# Nanobody variants against ketosteroid isomerase

The target is ketosteroid isomerase from Acidobacteriota.

Target sequence: MTEQISADKISRAVRAYFLAIRAMDADAFANTFAEDGTTCDPMGTPSIAGRDGIREFLSSICKNFKSVGLTEESIFVAGNGAAVKWTGKGTSANGKEVRFEGIDVFEVNQDGKIQNVWAYWNPAEMIAQL

Starting nanobody, numbered sequentially along its chain: EVQLVESGGGLVKPGGSLRLSCAASGRTFSNYAMAWFRQAPGKEREFVSAIDWDGSTDYADSVKGRFTISRDNAKNSLYLQMNSLRAEDTAVYYCAASAWVLLLEDSGLFSYWGQGTLVTVSS

All structures and binding outcomes here are computed predictions, not measurements.

## Round 1: T28D

How does T28D fare against the target compared with the starting design?

It is predicted to fare worse. In the binder's CDR1, T28 rests against target G53 and hydrogen-bonds to target E56 through both backbone and side chain. The variant cannot be placed reliably, so its contacts are unknown, but aspartate may be repelled by E56. The start remains the working design.

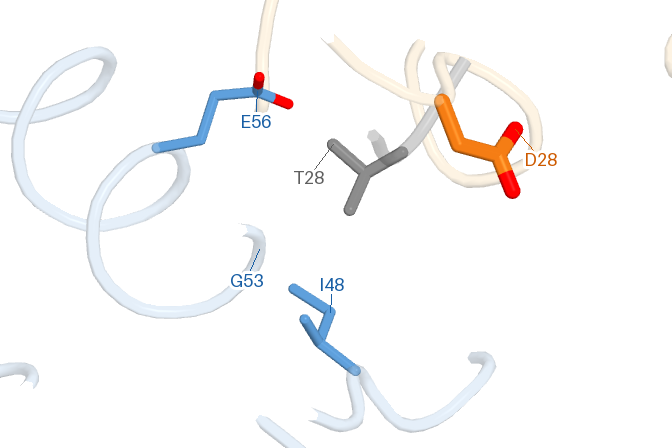
T28D is laid onto the earlier design's pose, with the old side chain gray, the new one orange and target I48, G53 and E56 blue. The close-ups each come from a single predicted structure, whose polar contacts are dashed; the text follows the consensus of the predictions, so the two can differ.

## Round 2: R27N

Is R27N better than the working design, worse, or tied with it?

Worse, by prediction. R27 in CDR1 forms a salt bridge with target D52, and its backbone hydrogen-bonds to target E56. The variant's pose is uncertain, but a short, neutral asparagine cannot supply that salt bridge, which plausibly explains the drop. R27 stays.

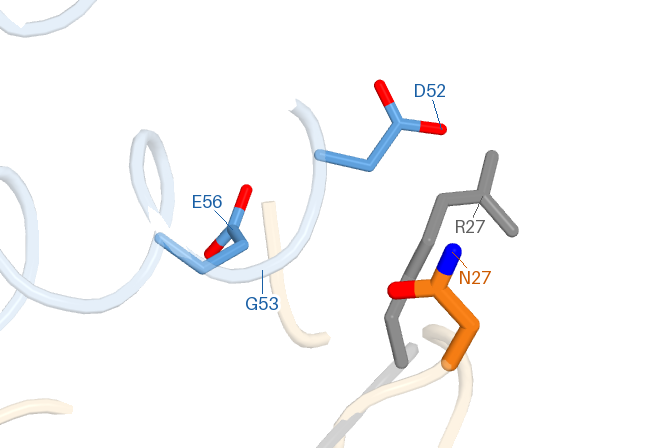
R27N is shown with target D52, G53 and E56.

## Round 3: V101T and G108D

Do V101T and G108D together weaken or strengthen association with the target?

They are predicted to strengthen it. In CDR3, V101 touches target P42 and T45, whereas threonine touches only T45. G108 hydrogen-bonds through its backbone to target N64, while aspartate bonds to target N94 instead. Binder A99 also loses contact with target F57.

A carboxylate suits the amide of N94, but neither mutation is tested alone, so neither can take the credit. Both enter the working design.

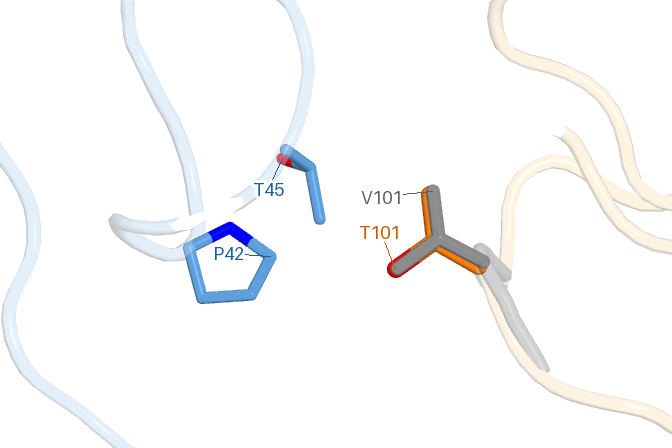
V101T is shown with target P42 and T45.

## Round 4: N31R

How does N31R fare compared with the working design?

It is expected to fare better. N31 in CDR1 hydrogen-bonds to the backbone of target P46 and lies against I48. Arginine keeps these contacts, adds a bond to the backbone of target D41, and packs against P46 and F57. Binder R27 also gains contact with target G53.

Arginine's length probably lets it donate hydrogen bonds farther along this target loop while covering nonpolar surface. N31R is carried forward.

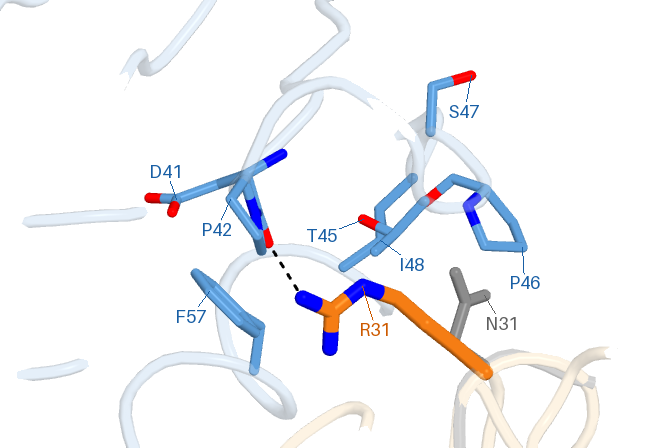
N31R is shown with target residues including D41, P46, I48 and F57.

## Round 5: R31F

Does R31F come out better, worse or tied?

Worse, in the model. Phenylalanine still lies against target P46 and I48, but loses the F57 contact and the hydrogen bonds to the D41 and P46 backbone. Binder T28, A99 and L102 gain packing on target E56, I61 and P123, respectively, which apparently cannot replace arginine's interactions. R31 stays.

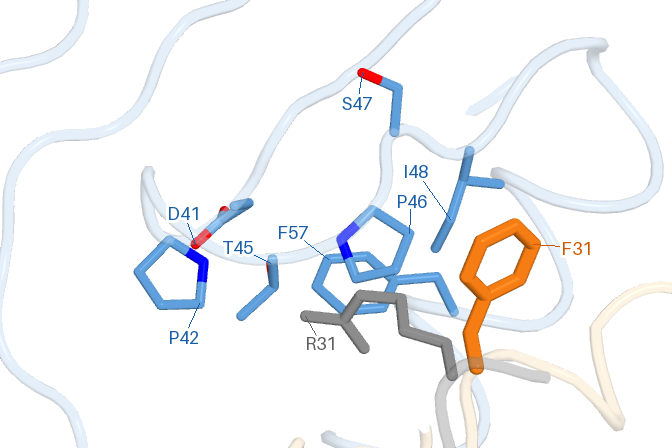
R31F is shown with target residues including D41, P46, I48 and F57.

## Round 6: W53H

Does W53H weaken or strengthen the association?

It is predicted to weaken it. W53 in CDR2 lies against target T45 and P46, and so does histidine, while binder R27 loses contact with target G53. The smaller, more polar ring may cover the same stretch of loop less well. The working design keeps W53.

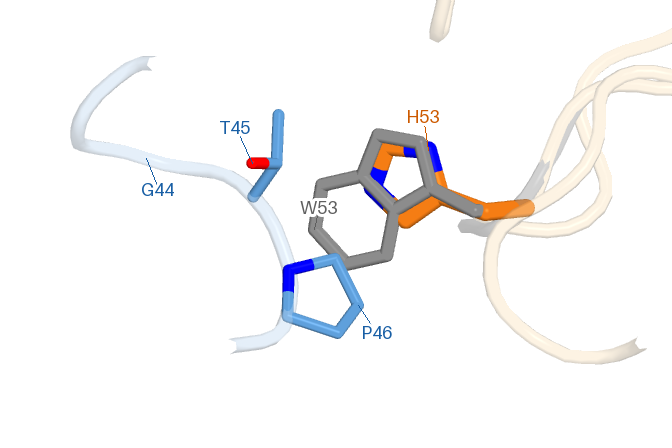
W53H is shown with target G44, T45 and P46.

## Round 7: R31Q

How does R31Q compare with the working design?

It is predicted to fare far worse. Glutamine keeps the contact with target I48 and hydrogen-bonds to the S47 backbone, but gives up arginine's contacts with D41, P46 and F57. Binder R27 also loses its backbone bond to target E56. Simply offering the loop a hydrogen bond seems insufficient without arginine's reach and packing. The mutation is dropped.

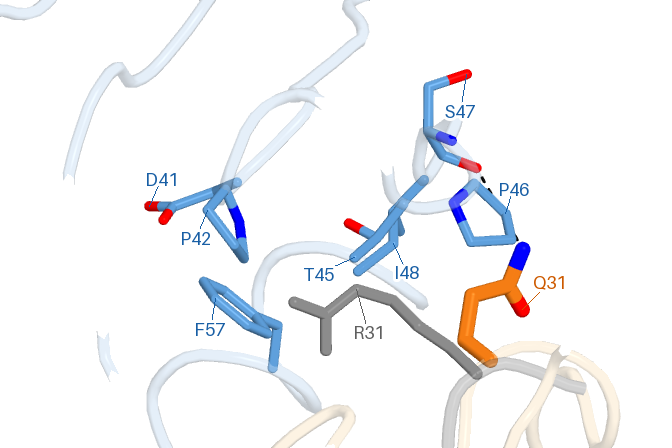
R31Q is shown with target residues including D41, P46, S47, I48 and F57.

## Round 8: W53Q

Is W53Q better, worse or a tie?

Far worse, as computed. Glutamine touches target P46 but no longer T45. In CDR1, binder R27 and T28 both lose contact with target G53, and R27 loses its backbone bond to target E56. Alongside the milder setback with histidine, this suggests that a broad aromatic face suits this position and may help seat CDR1. W53 is retained.

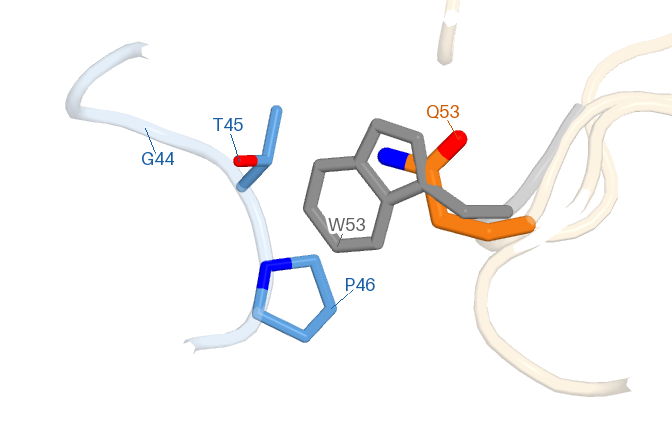
W53Q is shown with target G44, T45 and P46.

## Round 9: Y32F and L109S

Do Y32F and L109S weaken or strengthen the association?

They are expected to weaken it. Y32 in CDR1 hydrogen-bonds to target E56, whereas phenylalanine, lacking the hydroxyl, only grazes E56 and S60. L109 in CDR3 rests on target I127, whereas serine merely brushes target N64. A polar contact and a hydrophobic one disappear together, so either loss could be responsible. Neither mutation is kept.

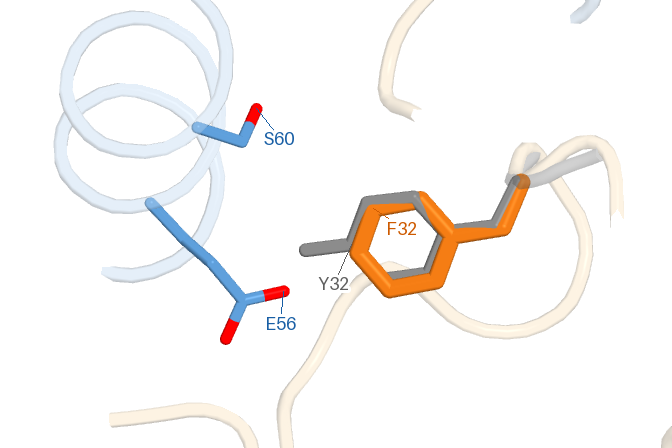
Y32F is shown with target E56 and S60.

## Round 10: S111A

How does S111A fare relative to the working design?

It fares worse in the prediction. S111 in CDR3 sits against target S60 and K63 and hydrogen-bonds to the S60 backbone. Alanine preserves the packing but has no hydroxyl for that bond, and binder R27 loses contact with target G53. Losing the bond with nothing gained in return may account for the result. S111 stays.

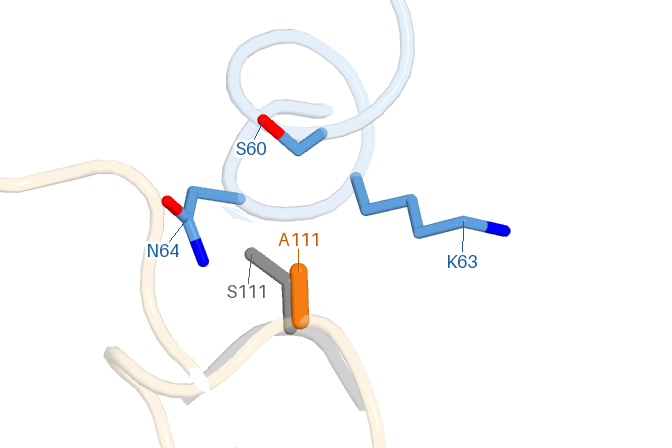
S111A is shown with target S60, K63 and N64.

## Round 11: Y112D

Does Y112D rank better, worse or level?

It is a predicted tie. Y112 in CDR3 packs against target S60 and K63. Aspartate instead hydrogen-bonds to S60 and forms a salt bridge with K63, while binder S111 loses its bond to the target S60 backbone. The new polar contacts seem roughly to offset the losses. The working design keeps Y112.

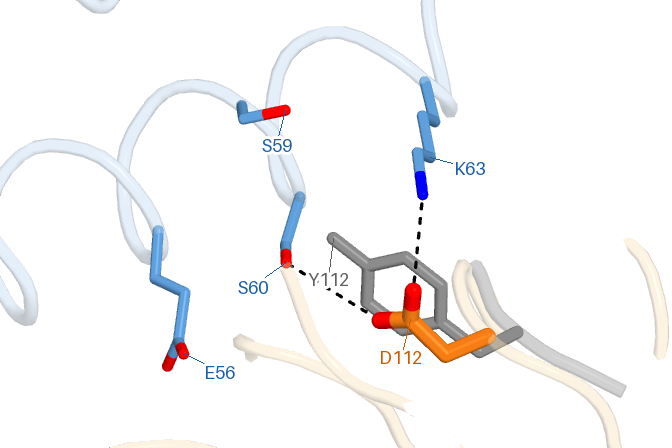
Y112D is shown with target E56, S59, S60 and K63.

## Round 12: W100Y and S111Y

Do W100Y and S111Y weaken or strengthen the association?

They are predicted to weaken it greatly. W100 in CDR3 nestles among target I61, F65, W121, P123, M126 and I127 and hydrogen-bonds to N64. Binder S111 lies against target S60 and K63, bonding to the S60 backbone.

No dependable pose emerges for the variant. Tyrosine might underfill the hydrophobic site at position 100 or crowd the target helix at position 111, but the effects cannot be separated. Both mutations are dropped.

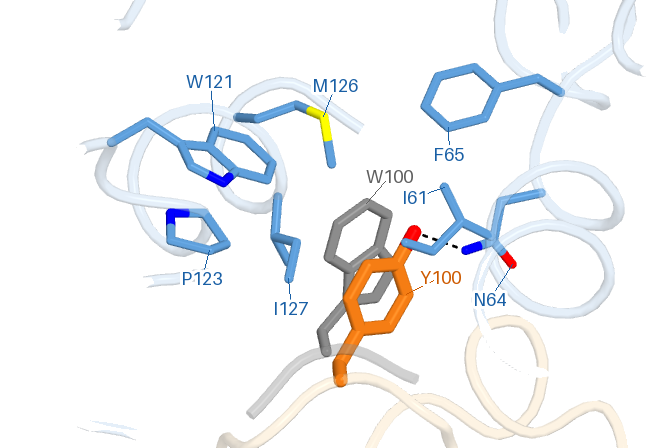
W100Y is shown with target I61, N64, F65, W121, P123, M126 and I127.

## Round 13: E105R

How does E105R fare compared with the working design?

It is predicted to fare better. Neither glutamate nor arginine at this CDR3 position makes a lasting contact with the target, so the contacts do not explain the gain. The charge reversal might act through longer-range electrostatics or the loop's shape. E105R joins the working design.

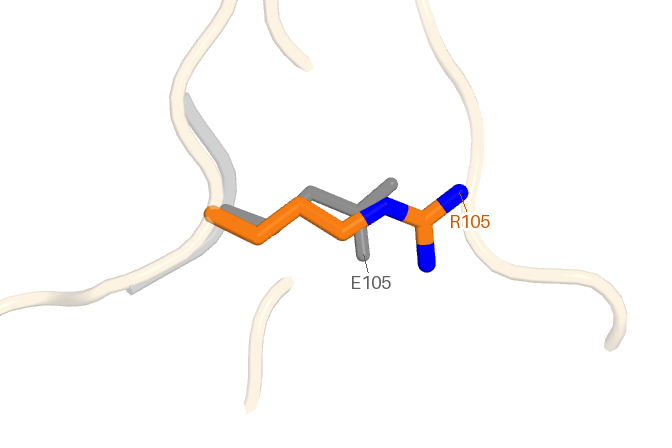
E105R is shown with no target residue close enough to be drawn.

## Round 14: G26A and Y112F

Is the variant with G26A and Y112F better, worse or tied?

Roughly tied, in the model. Position 26 in CDR1 only skims target E56, whether as glycine or alanine. F112 packs against target S60 and K63 as tyrosine does, and binder R27 gains packing on target E56. The tyrosine hydroxyl looks dispensable, although the paired mutations could mask each other. Neither is carried forward.

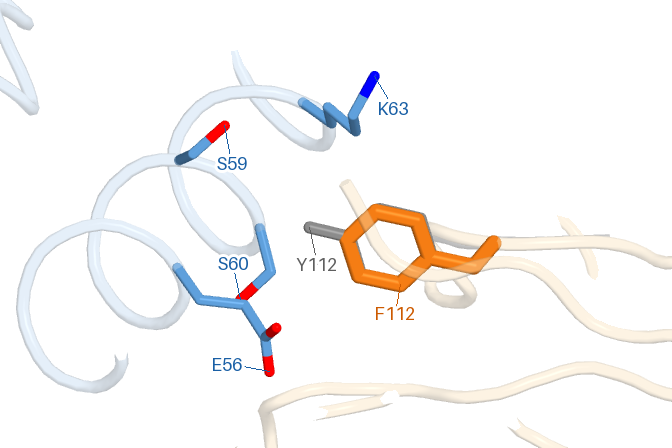
Y112F is shown with target E56, S59, S60 and K63.

## Round 15: R31F

With R105 now in the binder, does R31F weaken or strengthen the association?

It is again predicted to weaken it. Here both arginine and phenylalanine lie against target I48 and F57, and binder T28 gains packing on target E56. What disappears is the hydrogen bonding to the backbone of target D41 and P46, which supports the inference that arginine's advantage lies in those bonds. R31 stays.

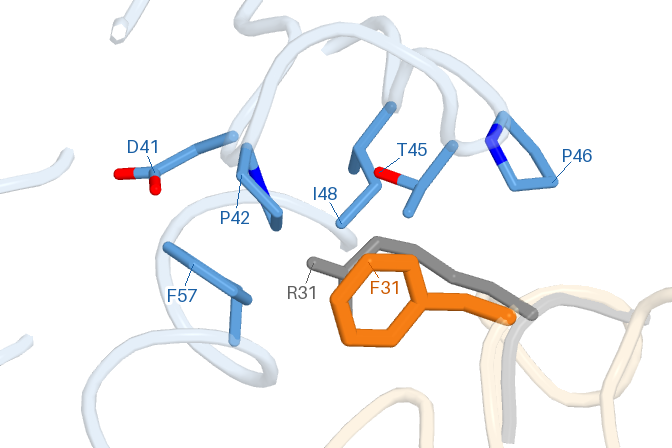
R31F is shown with target D41, P42, T45, P46, I48 and F57.

## Round 16: D108Q and S111V

How does the variant with D108Q and S111V compare with the working design?

It is expected to fare about equally. Q108 keeps aspartate's hydrogen bond to target N94, suggesting that this contact needs no charge. V111 still touches target K63 but loses both packing and hydrogen bonding with S60.

Elsewhere, binder T28 gains packing on target E56, binder R31 gains a bond to target T45, and binder W100 trades packing on target W121 for N64. These shifts may balance the loss at S60. The working design is unchanged.

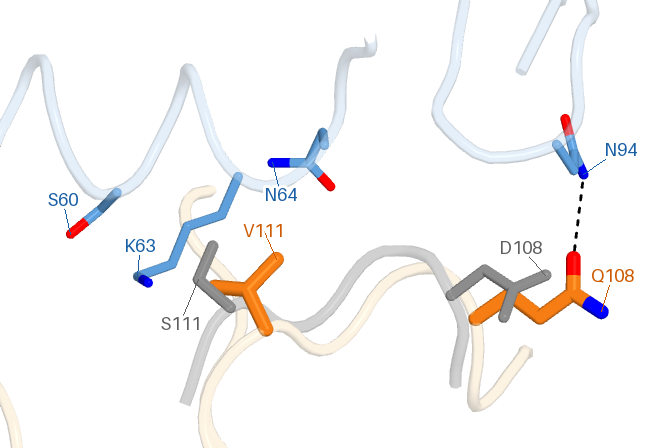
S111V and D108Q are shown with target S60, K63, N64 and N94.

## Which design ranks highest?

The working design from round 13 does. It carries N31R, V101T, E105R and G108D, ranks far above the start in the predictions, and has a confidently modelled interface.

Final sequence: EVQLVESGGGLVKPGGSLRLSCAASGRTFSRYAMAWFRQAPGKEREFVSAIDWDGSTDYADSVKGRFTISRDNAKNSLYLQMNSLRAEDTAVYYCAASAWTLLLRDSDLFSYWGQGTLVTVSS

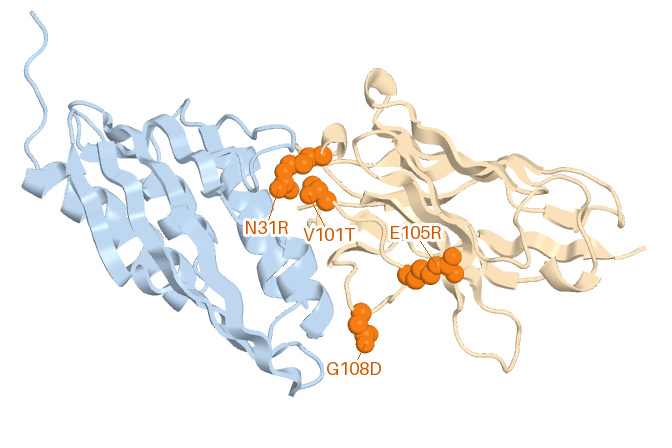
The whole final complex is shown with the target pale blue, the binder pale orange and the side chains that differ from the start as orange spheres.

## What does this target want from a binder?

Along the target loop from D41 to I48, the predictions favor arginine at binder position 31, long enough to hydrogen-bond to the backbone while packing against I48 and nearby F57. They also favor tryptophan at position 53, covering target T45 and P46. Facing the target's acidic D52 and E56, they favor a positive charge at position 27 and hydroxyl groups at 28 and probably 32.

In CDR3, the favored design places W100 in the target's hydrophobic site, L109 against target I127, and T101 together with a hydrogen-bonding partner for target N94 at position 108, although the evidence for these comes from paired mutations. Serine is preferred to alanine at 111, and arginine to glutamate at 105 despite the lack of steady contact. Position 112 appears to accept either an aromatic ring or an acid that pairs with target K63.

The predictions argue most strongly against glutamine at 31 or 53 and against tyrosines at 100 and 111 together. They also disfavor asparagine at 27, aspartate at 28, phenylalanine at 31, histidine at 53, and Y32F combined with L109S.